# Editing a minibinder against a DUF3757 domain-containing protein

The site on this DUF3757 domain-containing protein posed a problem of mixed chemistry. Much of it was loop, with acidic side chains and an arginine interspersed among aliphatic and aromatic groups. A binder had to cover nonpolar surface while leaving the neighbouring charges paired or exposed to water.

Target sequence: MWWSKTLILGSLAWLFSSSVFAGKVSCPPVLKEGNKTHRMNLVDVFVGPPEERASLLPDTDEKMVWTLKDSQDYAKKHNTSVFLVCQYKGTHKTATVKVPTTAQKCSAWYGDSKEELYASCE

Starting binder, 88 residues: RRRRLSLRLFLPSPRQRRRLASLQVRRSGASGAPARDDDGRPVRARITSLRRVDGVAVASVQFEDPDIPPATARAVLRDGFLTIEADV

Computed backbone of the complex, before any changes:
Amino acid sequence: MWWSKTLILGSLAWLFSSSVFAGKVSCPPVLKEGNKTHRMNLVDVFVGPPEERASLLPDTDEKMVWTLKDSQDYAKKHNTSVFLVCQYKGTHKTATVKVPTTAQKCSAWYGDSKEELYASCE
Amino acid sequence: RRRRLSLRLFLPSPRQRRRLASLQVRRSGASGAPARDDDGRPVRARITSLRRVDGVAVASVQFEDPDIPPATARAVLRDGFLTIEADV
């Protein structure tokens, strides 16, 4: 509700930007809401629409890595997609990125600061 | 009945199902899975244990929001999906 128009346009824009990298898609690491900026602080990967709540566990508990083979097989069989969902500190607004059918892995990692979270699928 | 929170995970293989049981019993601070309240709003939650009590699978869940107390609930695995619903 609070950013529905922006979310729709933002999701499409992110898909186009990610296509430049041969099937790589990424969460925006920062989200703008008015004059405020919000750092990404949580990443989830879903098979099917996020409202269906079918999230994936990372492959291990030490690394935020998701191998997508089984999820992509399921998505293909059920005519749906894998989705990367990006959540931000201090806002309910999210970015939802459709993961290309060619992507085999999602990853999330911290940059030089523990407050710099990044995520992509390829 | 103020809130009902649900958490759902896709666990398509026996390997992933074994890993969940090991991970959730042994560790704190695992990546949370999104739970949702009655209005569909996301509430960050983490499965902290999964055990059997009298033949019924029971999960313990901790929420990132400190105002939501930890919960226990029946866990159902069906068609590769683990579903946990808790009243908080």
């Amino acid at each position: 509700m609070w950013w529905s128009k922006t979310l729709i346009l933002g999701s499409l824009a992110w898909l186009f930007s990610s296509s430049v990298f041969a099937g790589k898609v990424s969460c925006p690491p920062v989200l703008k809401e008015g004059n405020k900026t919000h750092r990404m602080n949580l990443v989830d990967v879903f098979v099917g629409p996020p409202e269906e709540r079918a999230s994936l566990l990372p492959d291990t508990d030490e690394k935020m890595v998701w191998t997508l083979k089984d999820s992509q097989d399921y998505a293909k069989k059920h005519n749906t997609s894998v989705f990367l969902v990006c959540q931000y500190k201090g806002t309910h607004k999210t970015a939802t990125v459709k993961v290309p059918t060619t992507a085999q892995k999602c990853s999330a990692w911290y940059g030089d600061s523990k407050e710099e979270l990044y995520a992509s699928c390829e | 009945r103020r809130r009902r929170l649900s958490l759902r995970l896709f666990l398509p293989s026996p390997r992933q199902r074994r890993r969940l049981a090991s991970l959730q019993v042994r560790r704190s601070g695992a990546s949370g899975a999104p739970a949702r309240d009655d209005d569909g709003r996301p509430v960050r939650a983490r499965i902290t244990s999964l055990r059997r009590v009298d033949g019924v699978a029971v999960a313990s869940v901790q929420f990132e929001d400190p105002d939501i107390p930890p919960a226990t609930a029946r866990a159902v695995l069906r068609d590769g999906f683990l579903t946990i619903e808790a009243d908080v």

All structures and changes in binding were computational predictions, and none was checked by experiment. In each round a script edited the parent sequence, meaning the best design so far, and edits were carried forward only when predicted binding improved. Target residues are labelled as such; all others belong to the binder.

## Round 1: p.Arg36Val and p.Phe81Val

Predicted affinity after p.Arg36Val and p.Phe81Val was reduced. Arg36, on strand 2, had rested against the like-charged target Arg53, while Phe81, on strand 7, had covered target Ala54 and Tyr74. The variant could not be placed reliably. Losing the ring may have outweighed any relief of repulsion, but the two effects were not separated.

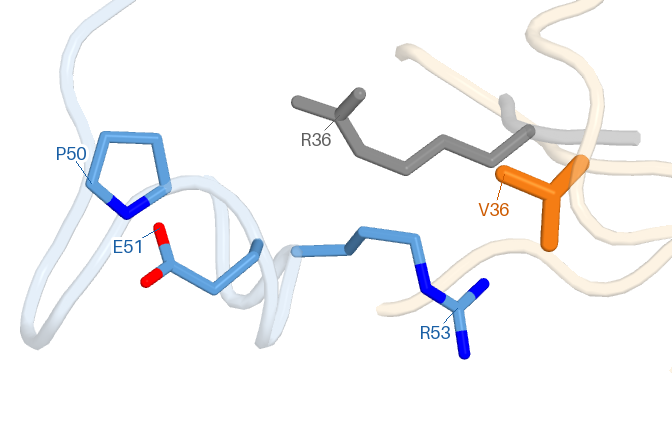
The p.Arg36Val edit near target Pro50, Glu51 and Arg53, with the old side chain gray, the new one orange and target residues blue. Throughout, dashed lines are the polar contacts of just the one model drawn; the text follows the consensus of the predictions, so the two can differ.

## Round 2: p.Phe10Ile, p.Pro12Tyr and p.Phe81Trp

With p.Phe10Ile, p.Pro12Tyr and p.Phe81Trp in place, modelled binding was weaker than for the parent sequence. Phe10, on strand 1, had contacted target Val47 and Tyr74 and shared a backbone hydrogen bond with target Ser55. Loop residue Pro12 had met target Asp70, and Phe81 target Ala54 and Tyr74. All three side chains changed shape, and without a dependable pose none could be singled out.

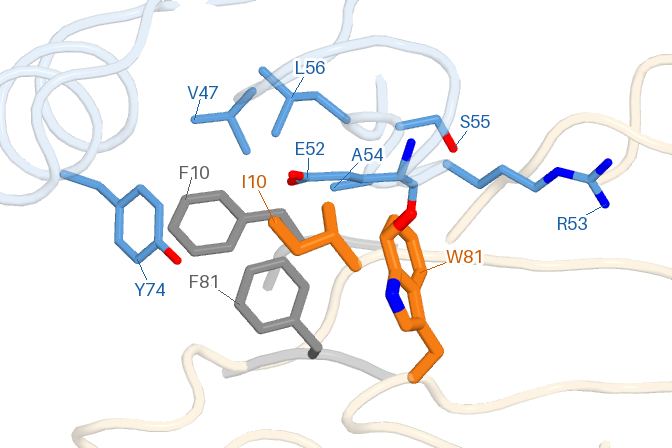
The p.Phe10Ile and p.Phe81Trp edits beside target Val47, Ala54, Ser55 and Tyr74.

## Round 3: p.Leu9Ser and p.Phe10Met

Relative to the parent sequence, p.Leu9Ser and p.Phe10Met weakened the predicted association. Leu9 had lain against target Ser55 and Leu57, next to Phe10 on strand 1. A small polar serine and a flexible methionine plausibly covered the nonpolar surface less well, although their contacts remained uncertain.

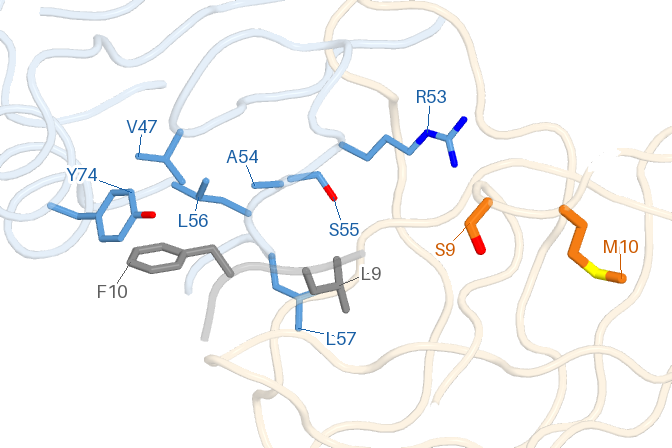
The p.Leu9Ser and p.Phe10Met edits laid onto the earlier pose, near target Val47, Ser55, Leu57 and Tyr74.

## Round 4: p.Arg19Asn

Computed affinity fell after p.Arg19Asn. From helix 1, Arg19 had formed a salt bridge with target Asp61, hydrogen-bonded to the backbone of target Asp59 and leaned on target Thr60. No reliable geometry emerged for asparagine, which probably lacked the reach and charge to serve this acidic loop.

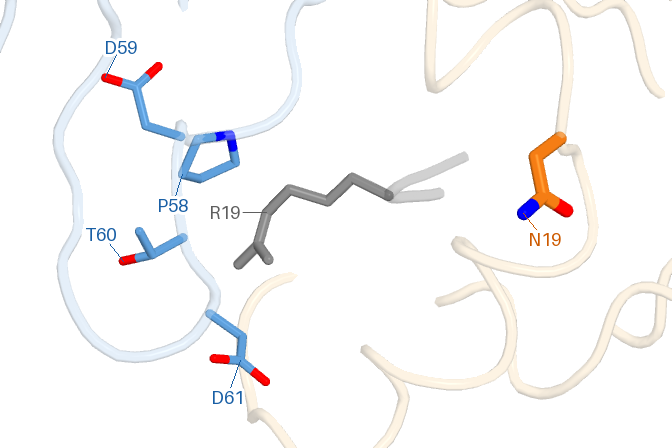
The p.Arg19Asn edit superposed on the earlier pose, beside target Pro58 through Asp61.

## Round 5: p.Leu9Glu, p.Arg19Leu and p.Arg36Trp

With p.Leu9Glu, p.Arg19Leu and p.Arg36Trp, binding was predicted to be weaker. The edits put a charge where Leu9 had met target Leu57, removed the salt-bridge partner of target Asp61 and introduced a bulky ring where Arg36 had met target Arg53. Any of these could have contributed, and the new arrangement was unresolved.

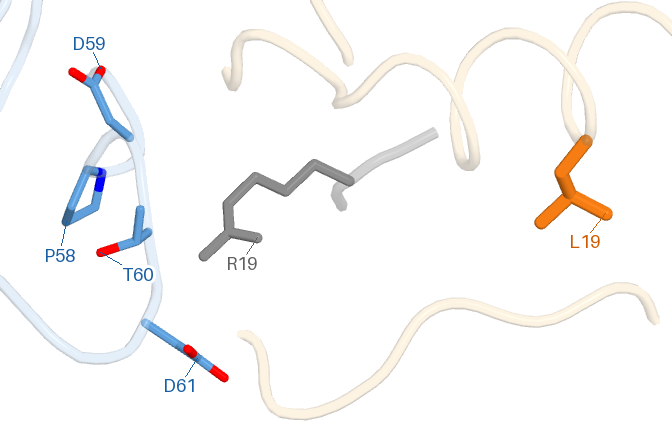
The p.Arg19Leu edit laid onto the earlier pose, with target Pro58 through Asp61.

## Round 6: p.Arg27Tyr, p.Arg36Gln and p.Arg44Asn

Compared with the parent sequence, p.Arg27Tyr, p.Arg36Gln and p.Arg44Asn weakened the modelled association. Arg27, in a loop, had no lasting partner, whereas Arg44, on strand 3, had contacted target Leu42 and hydrogen-bonded to target Gln87. Shortening Arg44 was one possible cost, though the complex was too uncertain to show it. Removing the charge beside target Arg53 was again insufficient to make a combination favorable.

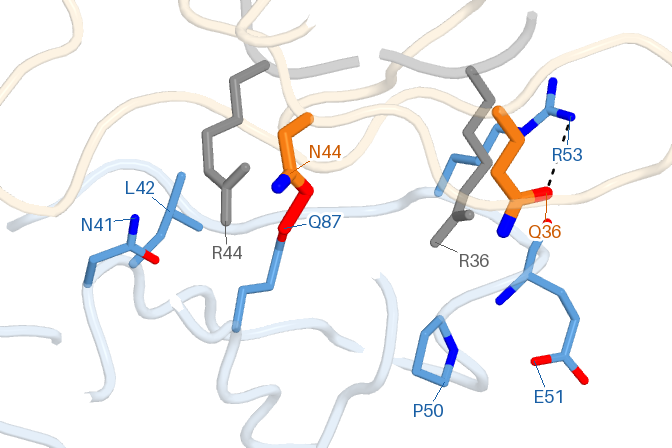
The p.Arg36Gln and p.Arg44Asn edits near target Leu42, Glu51, Arg53 and Gln87.

## Round 7: p.Ala59Gly

Predicted affinity after p.Ala59Gly was essentially unchanged, and the edit was not kept. Ala59, on strand 4, had made no persistent contact with the target, consistent with a neutral result. This variant also lacked a trustworthy pose, so uncertain placement did not always accompany a worse outcome.

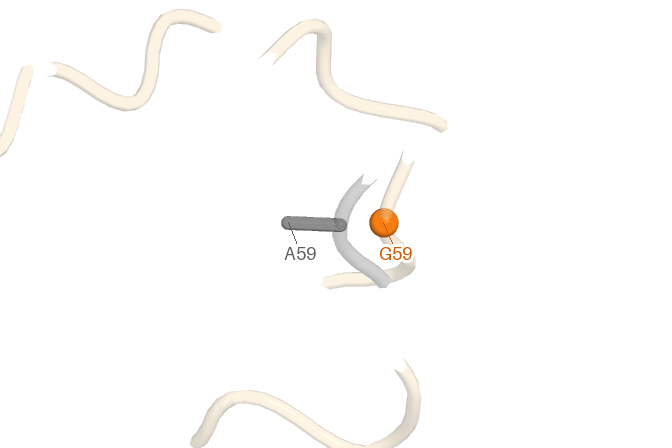
The p.Ala59Gly edit laid onto the earlier pose, with no target residue close enough to draw.

## Round 8: p.Ser13Tyr

With p.Ser13Tyr in place, computed binding was weaker than for the parent sequence. Ser13, in a loop, had only grazed target Asp70, so its contacts did little to explain the loss. A large ring may have been hard to accommodate there, but its position could not be established.

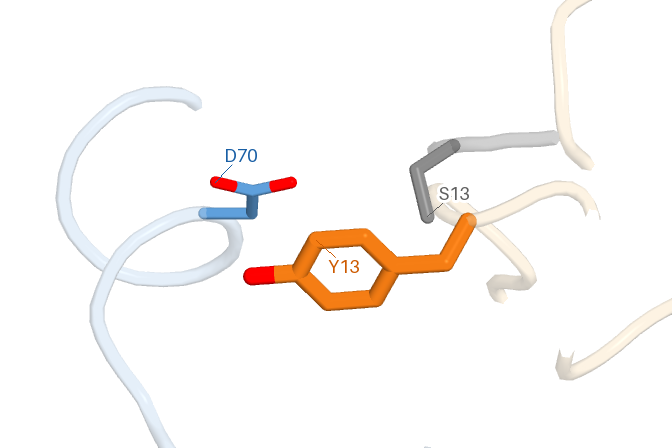
The p.Ser13Tyr edit beside target Asp70.

## Round 9: p.Arg19Leu and p.Arg44Met

Relative to the parent sequence, p.Arg19Leu and p.Arg44Met weakened the predicted association. The model gave no settled placement, but neither nonpolar replacement could reproduce the arginines' polar links to target Asp59, Asp61 and Gln87. Hydrophobic bulk was apparently a poor substitute at one or both positions.

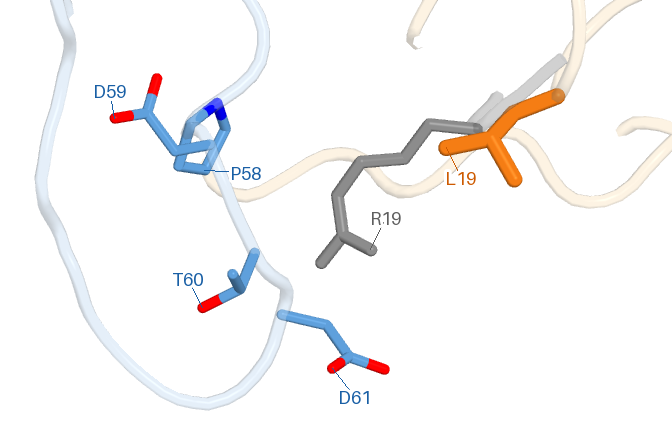
The p.Arg19Leu edit near target Pro58, Asp59, Thr60 and Asp61.

## Round 10: p.Arg19Glu

Modelled affinity after p.Arg19Glu was reduced. A carboxylate replaced the cation that had paired with target Asp61, and the resulting pose was unreliable. Repulsion was plausible, but neutral asparagine had also fared worse, so loss of arginine's own interactions was the simpler shared explanation.

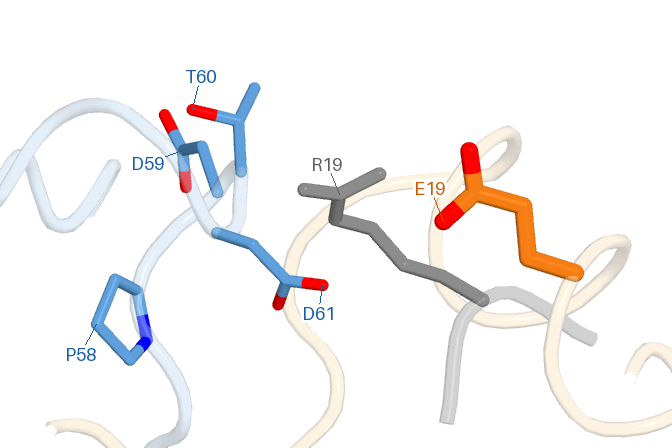
The p.Arg19Glu edit alongside target Pro58 through Asp61.

## Round 11: p.Leu7Ile and p.Ala33Phe

With p.Leu7Ile and p.Ala33Phe in place, predicted binding was far stronger, and both entered the parent sequence. On strand 2, Ala33 had just brushed target Ser55, whereas Phe33 lay against target Leu57. Position 7, on strand 1, had no stable target contact before or after. Covering the leucine with an aromatic ring was the likelier source of the gain, though neither edit was tested alone.

Elsewhere, Phe10 gained contact with target Asp70, Arg19 with target Leu57 and Phe81 with target Val47. Ser6 lost its hydrogen bond to target Arg53, and Arg8 lost both its contact with that residue and its hydrogen bond to the backbone of target Glu52.

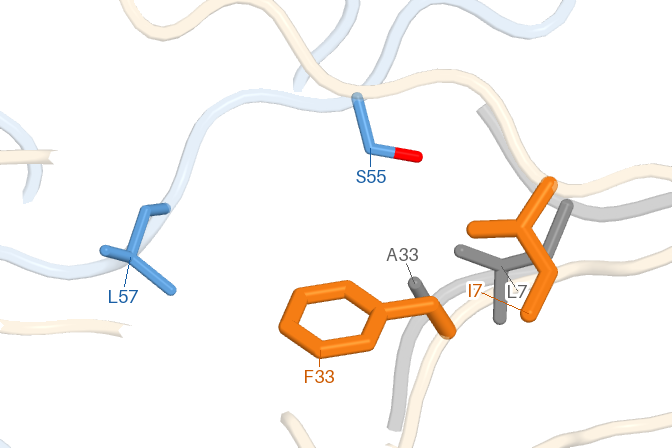
The p.Leu7Ile and p.Ala33Phe edits, shown with target Ser55 and Leu57.

## Round 12: p.Leu9Val

Relative to the parent sequence, p.Leu9Val left the computed association about the same and was not retained. Leu9 by now rested only on target Ser55, and valine made glancing contact with target Ser55 and Leu57. The smaller hydrophobe seemed to give up little and add little.

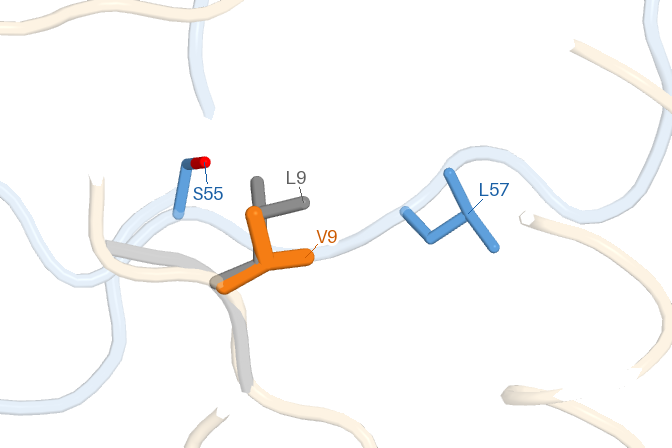
The p.Leu9Val edit beside target Ser55 and Leu57.

## Round 13: p.Ser28Leu

Expected affinity after p.Ser28Leu was about unchanged. Neither side chain at this loop position engaged the target consistently, so the added hydrocarbon presumably had no target surface to cover. Ser28 stayed.

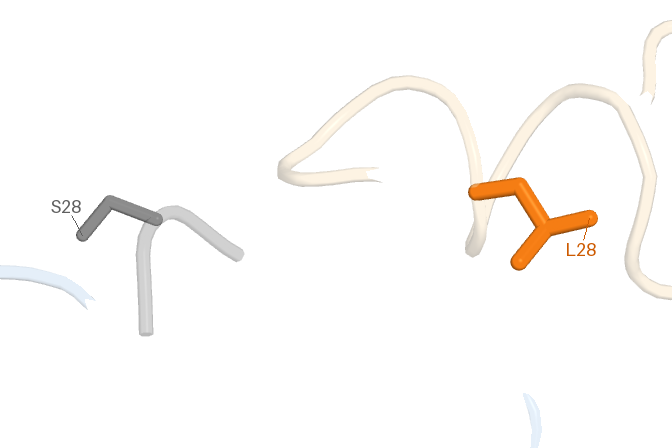
The p.Ser28Leu edit with the old binder laid onto the new pose and no target residue near enough to draw.

## Round 14: p.Leu11Met, p.Arg44Ala and p.Phe81His

With p.Leu11Met, p.Arg44Ala and p.Phe81His, modelled binding was far weaker. Loop residue Leu11 had contacted target Leu57, and Arg44 had met target Leu42 while now forming a salt bridge with target Asp44. Phe81 had covered target Val47, Ala54 and Tyr74. Alanine could not keep the bridge, and histidine was more polar than the ring it replaced. Disturbing several patches together probably explained the size of the loss, although no credible pose was obtained.

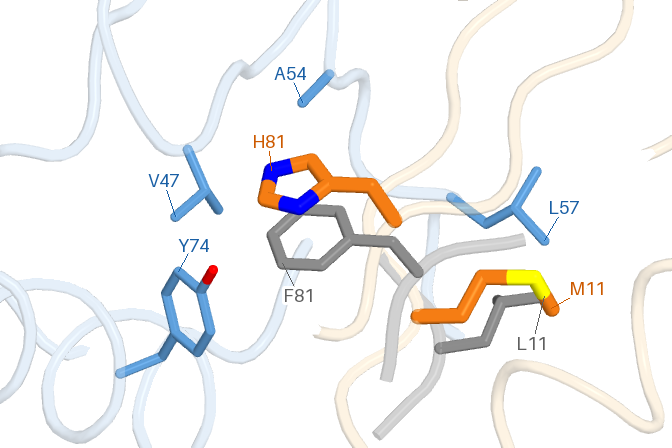
The p.Leu11Met and p.Phe81His edits with target Val47, Ala54, Leu57 and Tyr74.

## Round 15: p.Leu9Ile

Relative to the parent sequence, p.Leu9Ile strengthened the predicted association and was carried forward. The side chain's contact moved from target Ser55 to target Leu57. Isoleucine shares valine's strand-favoring β-branch but has an extra carbon, which may have let it settle against a leucine that valine only skimmed. Pro42 also gained contact with target Arg53, while Arg19 left target Leu57 and Arg26 lost a salt bridge with target Asp61.

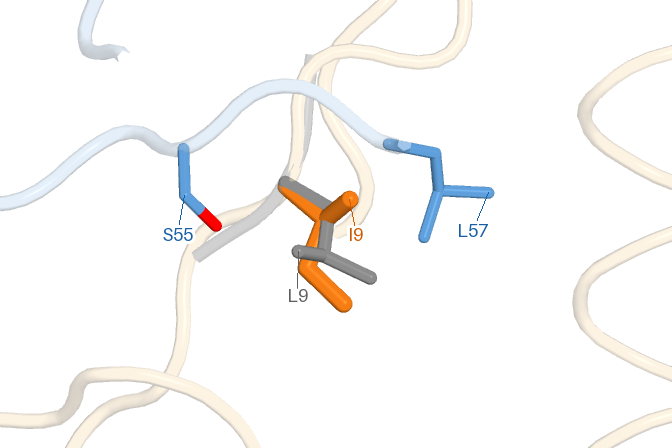
The p.Leu9Ile edit beside target Ser55 and Leu57.

## Round 16: p.Phe10Tyr, p.Phe33Glu and p.Ala35Gln

Computed affinity after p.Phe10Tyr, p.Phe33Glu and p.Ala35Gln was greatly reduced. Phe10 had been surrounded by target Val47, Leu56, Asp70, Ser71 and Tyr74, perhaps leaving little room for a hydroxyl. Glutamate put a charge where Phe33 had covered target Leu57. On the same strand, the Ala35 backbone had hydrogen-bonded to target Arg53. The new contacts were indeterminate, and the loss could not be assigned to one edit.

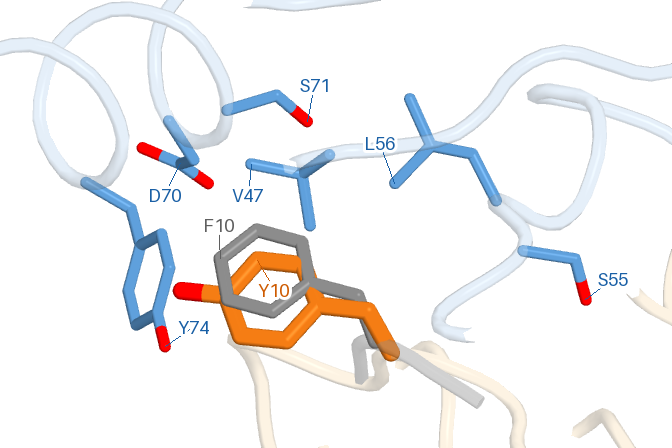
The p.Phe10Tyr edit among target Val47, Ser55, Leu56, Asp70, Ser71 and Tyr74.

## Round 17: p.Leu23Lys and p.Pro34Tyr

With p.Leu23Lys and p.Pro34Tyr in place, predicted binding was far weaker. Loop residue Leu23 had contacted target Asp61, but lysine found no steady partner despite its complementary charge. Pro34, on strand 2, had sat against target Asp44, Phe46, Arg53 and Ser55. Tyrosine kept all but the serine contact and hydrogen-bonded to target Asp44 and Gln87.

The Ala35 backbone bond to target Arg53 disappeared, as did a like-charge approach between Arg44 and that residue. These contacts did not readily explain so large a loss. Giving up leucine's contact or proline's rigidity may have cost more than the new hydrogen bonds returned.

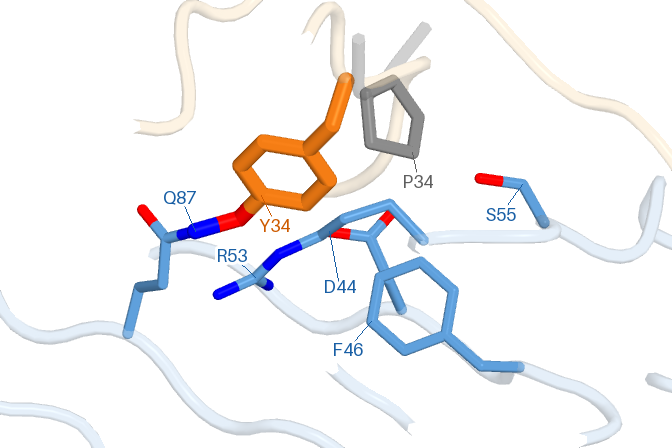
The p.Pro34Tyr edit with target Asp44, Phe46, Arg53, Ser55 and Gln87.

## Round 18: p.Leu5Ile, p.Arg36Val and p.Phe81Ile

Relative to the parent sequence, p.Leu5Ile, p.Arg36Val and p.Phe81Ile strengthened the modelled association, and all were kept. Position 5, on strand 1, remained without a steady target contact. Val36 gave up arginine's contacts with target Glu52 and Arg53, and Ile81 retained target Ala54 and Tyr74 but not target Val47.

The pose shifted, and Arg8 regained contact with target Arg53 and a hydrogen bond from its backbone to target Ser55. Ala35 and Pro42 lost their links to target Arg53, and Arg19 lost a hydrogen bond to the backbone of target Thr60. The benefit may have come from this reseating. The same p.Arg36Val edit had belonged to a losing pair in round 1, so the accompanying edits or the changed parent sequence apparently mattered.

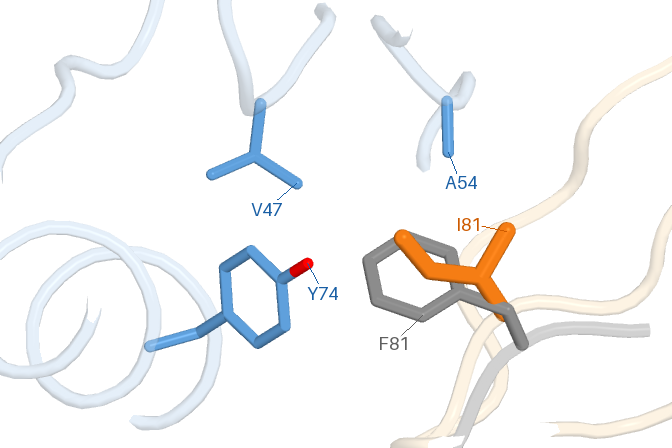
The p.Phe81Ile edit near target Val47, Ala54 and Tyr74.

## The resulting design

The round 18 design was the best overall, with a confidently modelled interface and far stronger predicted binding than the start. It carried p.Leu5Ile, p.Leu7Ile, p.Leu9Ile, p.Ala33Phe, p.Arg36Val and p.Phe81Ile.

Final sequence: RRRRISIRIFLPSPRQRRRLASLQVRRSGASGFPAVDDDGRPVRARITSLRRVDGVAVASVQFEDPDIPPATARAVLRDGILTIEADV

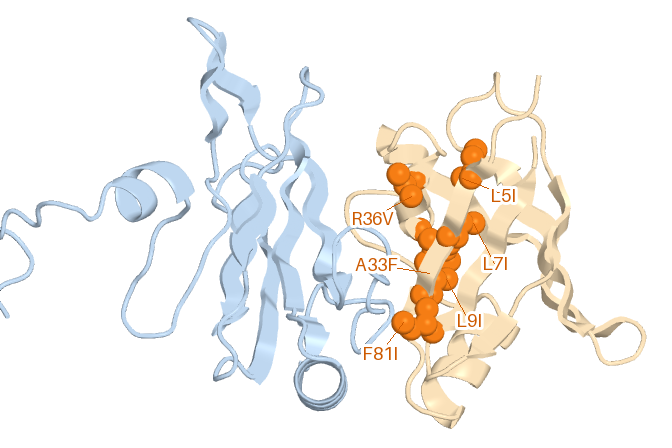
The whole final complex, with the target pale blue, the binder pale orange and side chains that differ from the start as orange spheres.

## What the target wanted from a binder

The predictions favored a binder strand anchored to target Ser55 through the backbones of Arg8 and Phe10, with nonpolar coverage around it. Ile9, Leu11 and Phe33 converged on target Leu57, and isoleucine was the best residue tried at position 9. Phe10 sat among target Val47, Leu56 and Tyr74, while isoleucine or phenylalanine at position 81 covered target Ala54 and Tyr74. Pro34 supplied a compact contact with target Phe46.

They also favored long, positive side chains facing the target's acids, with Arg19 paired to target Asp61 and Arg44 to target Asp44. Single edits supported this for Arg19, whereas Arg44 was only changed in combinations.

The predictions argued against shortening or reversing the charge of Arg19, and against tyrosine at position 13. More tentatively, because the evidence came from combined edits, they disfavored polar or charged replacements at positions 9, 33 and 81, and any of the tested substitutes for Phe10, Leu23 or Pro34.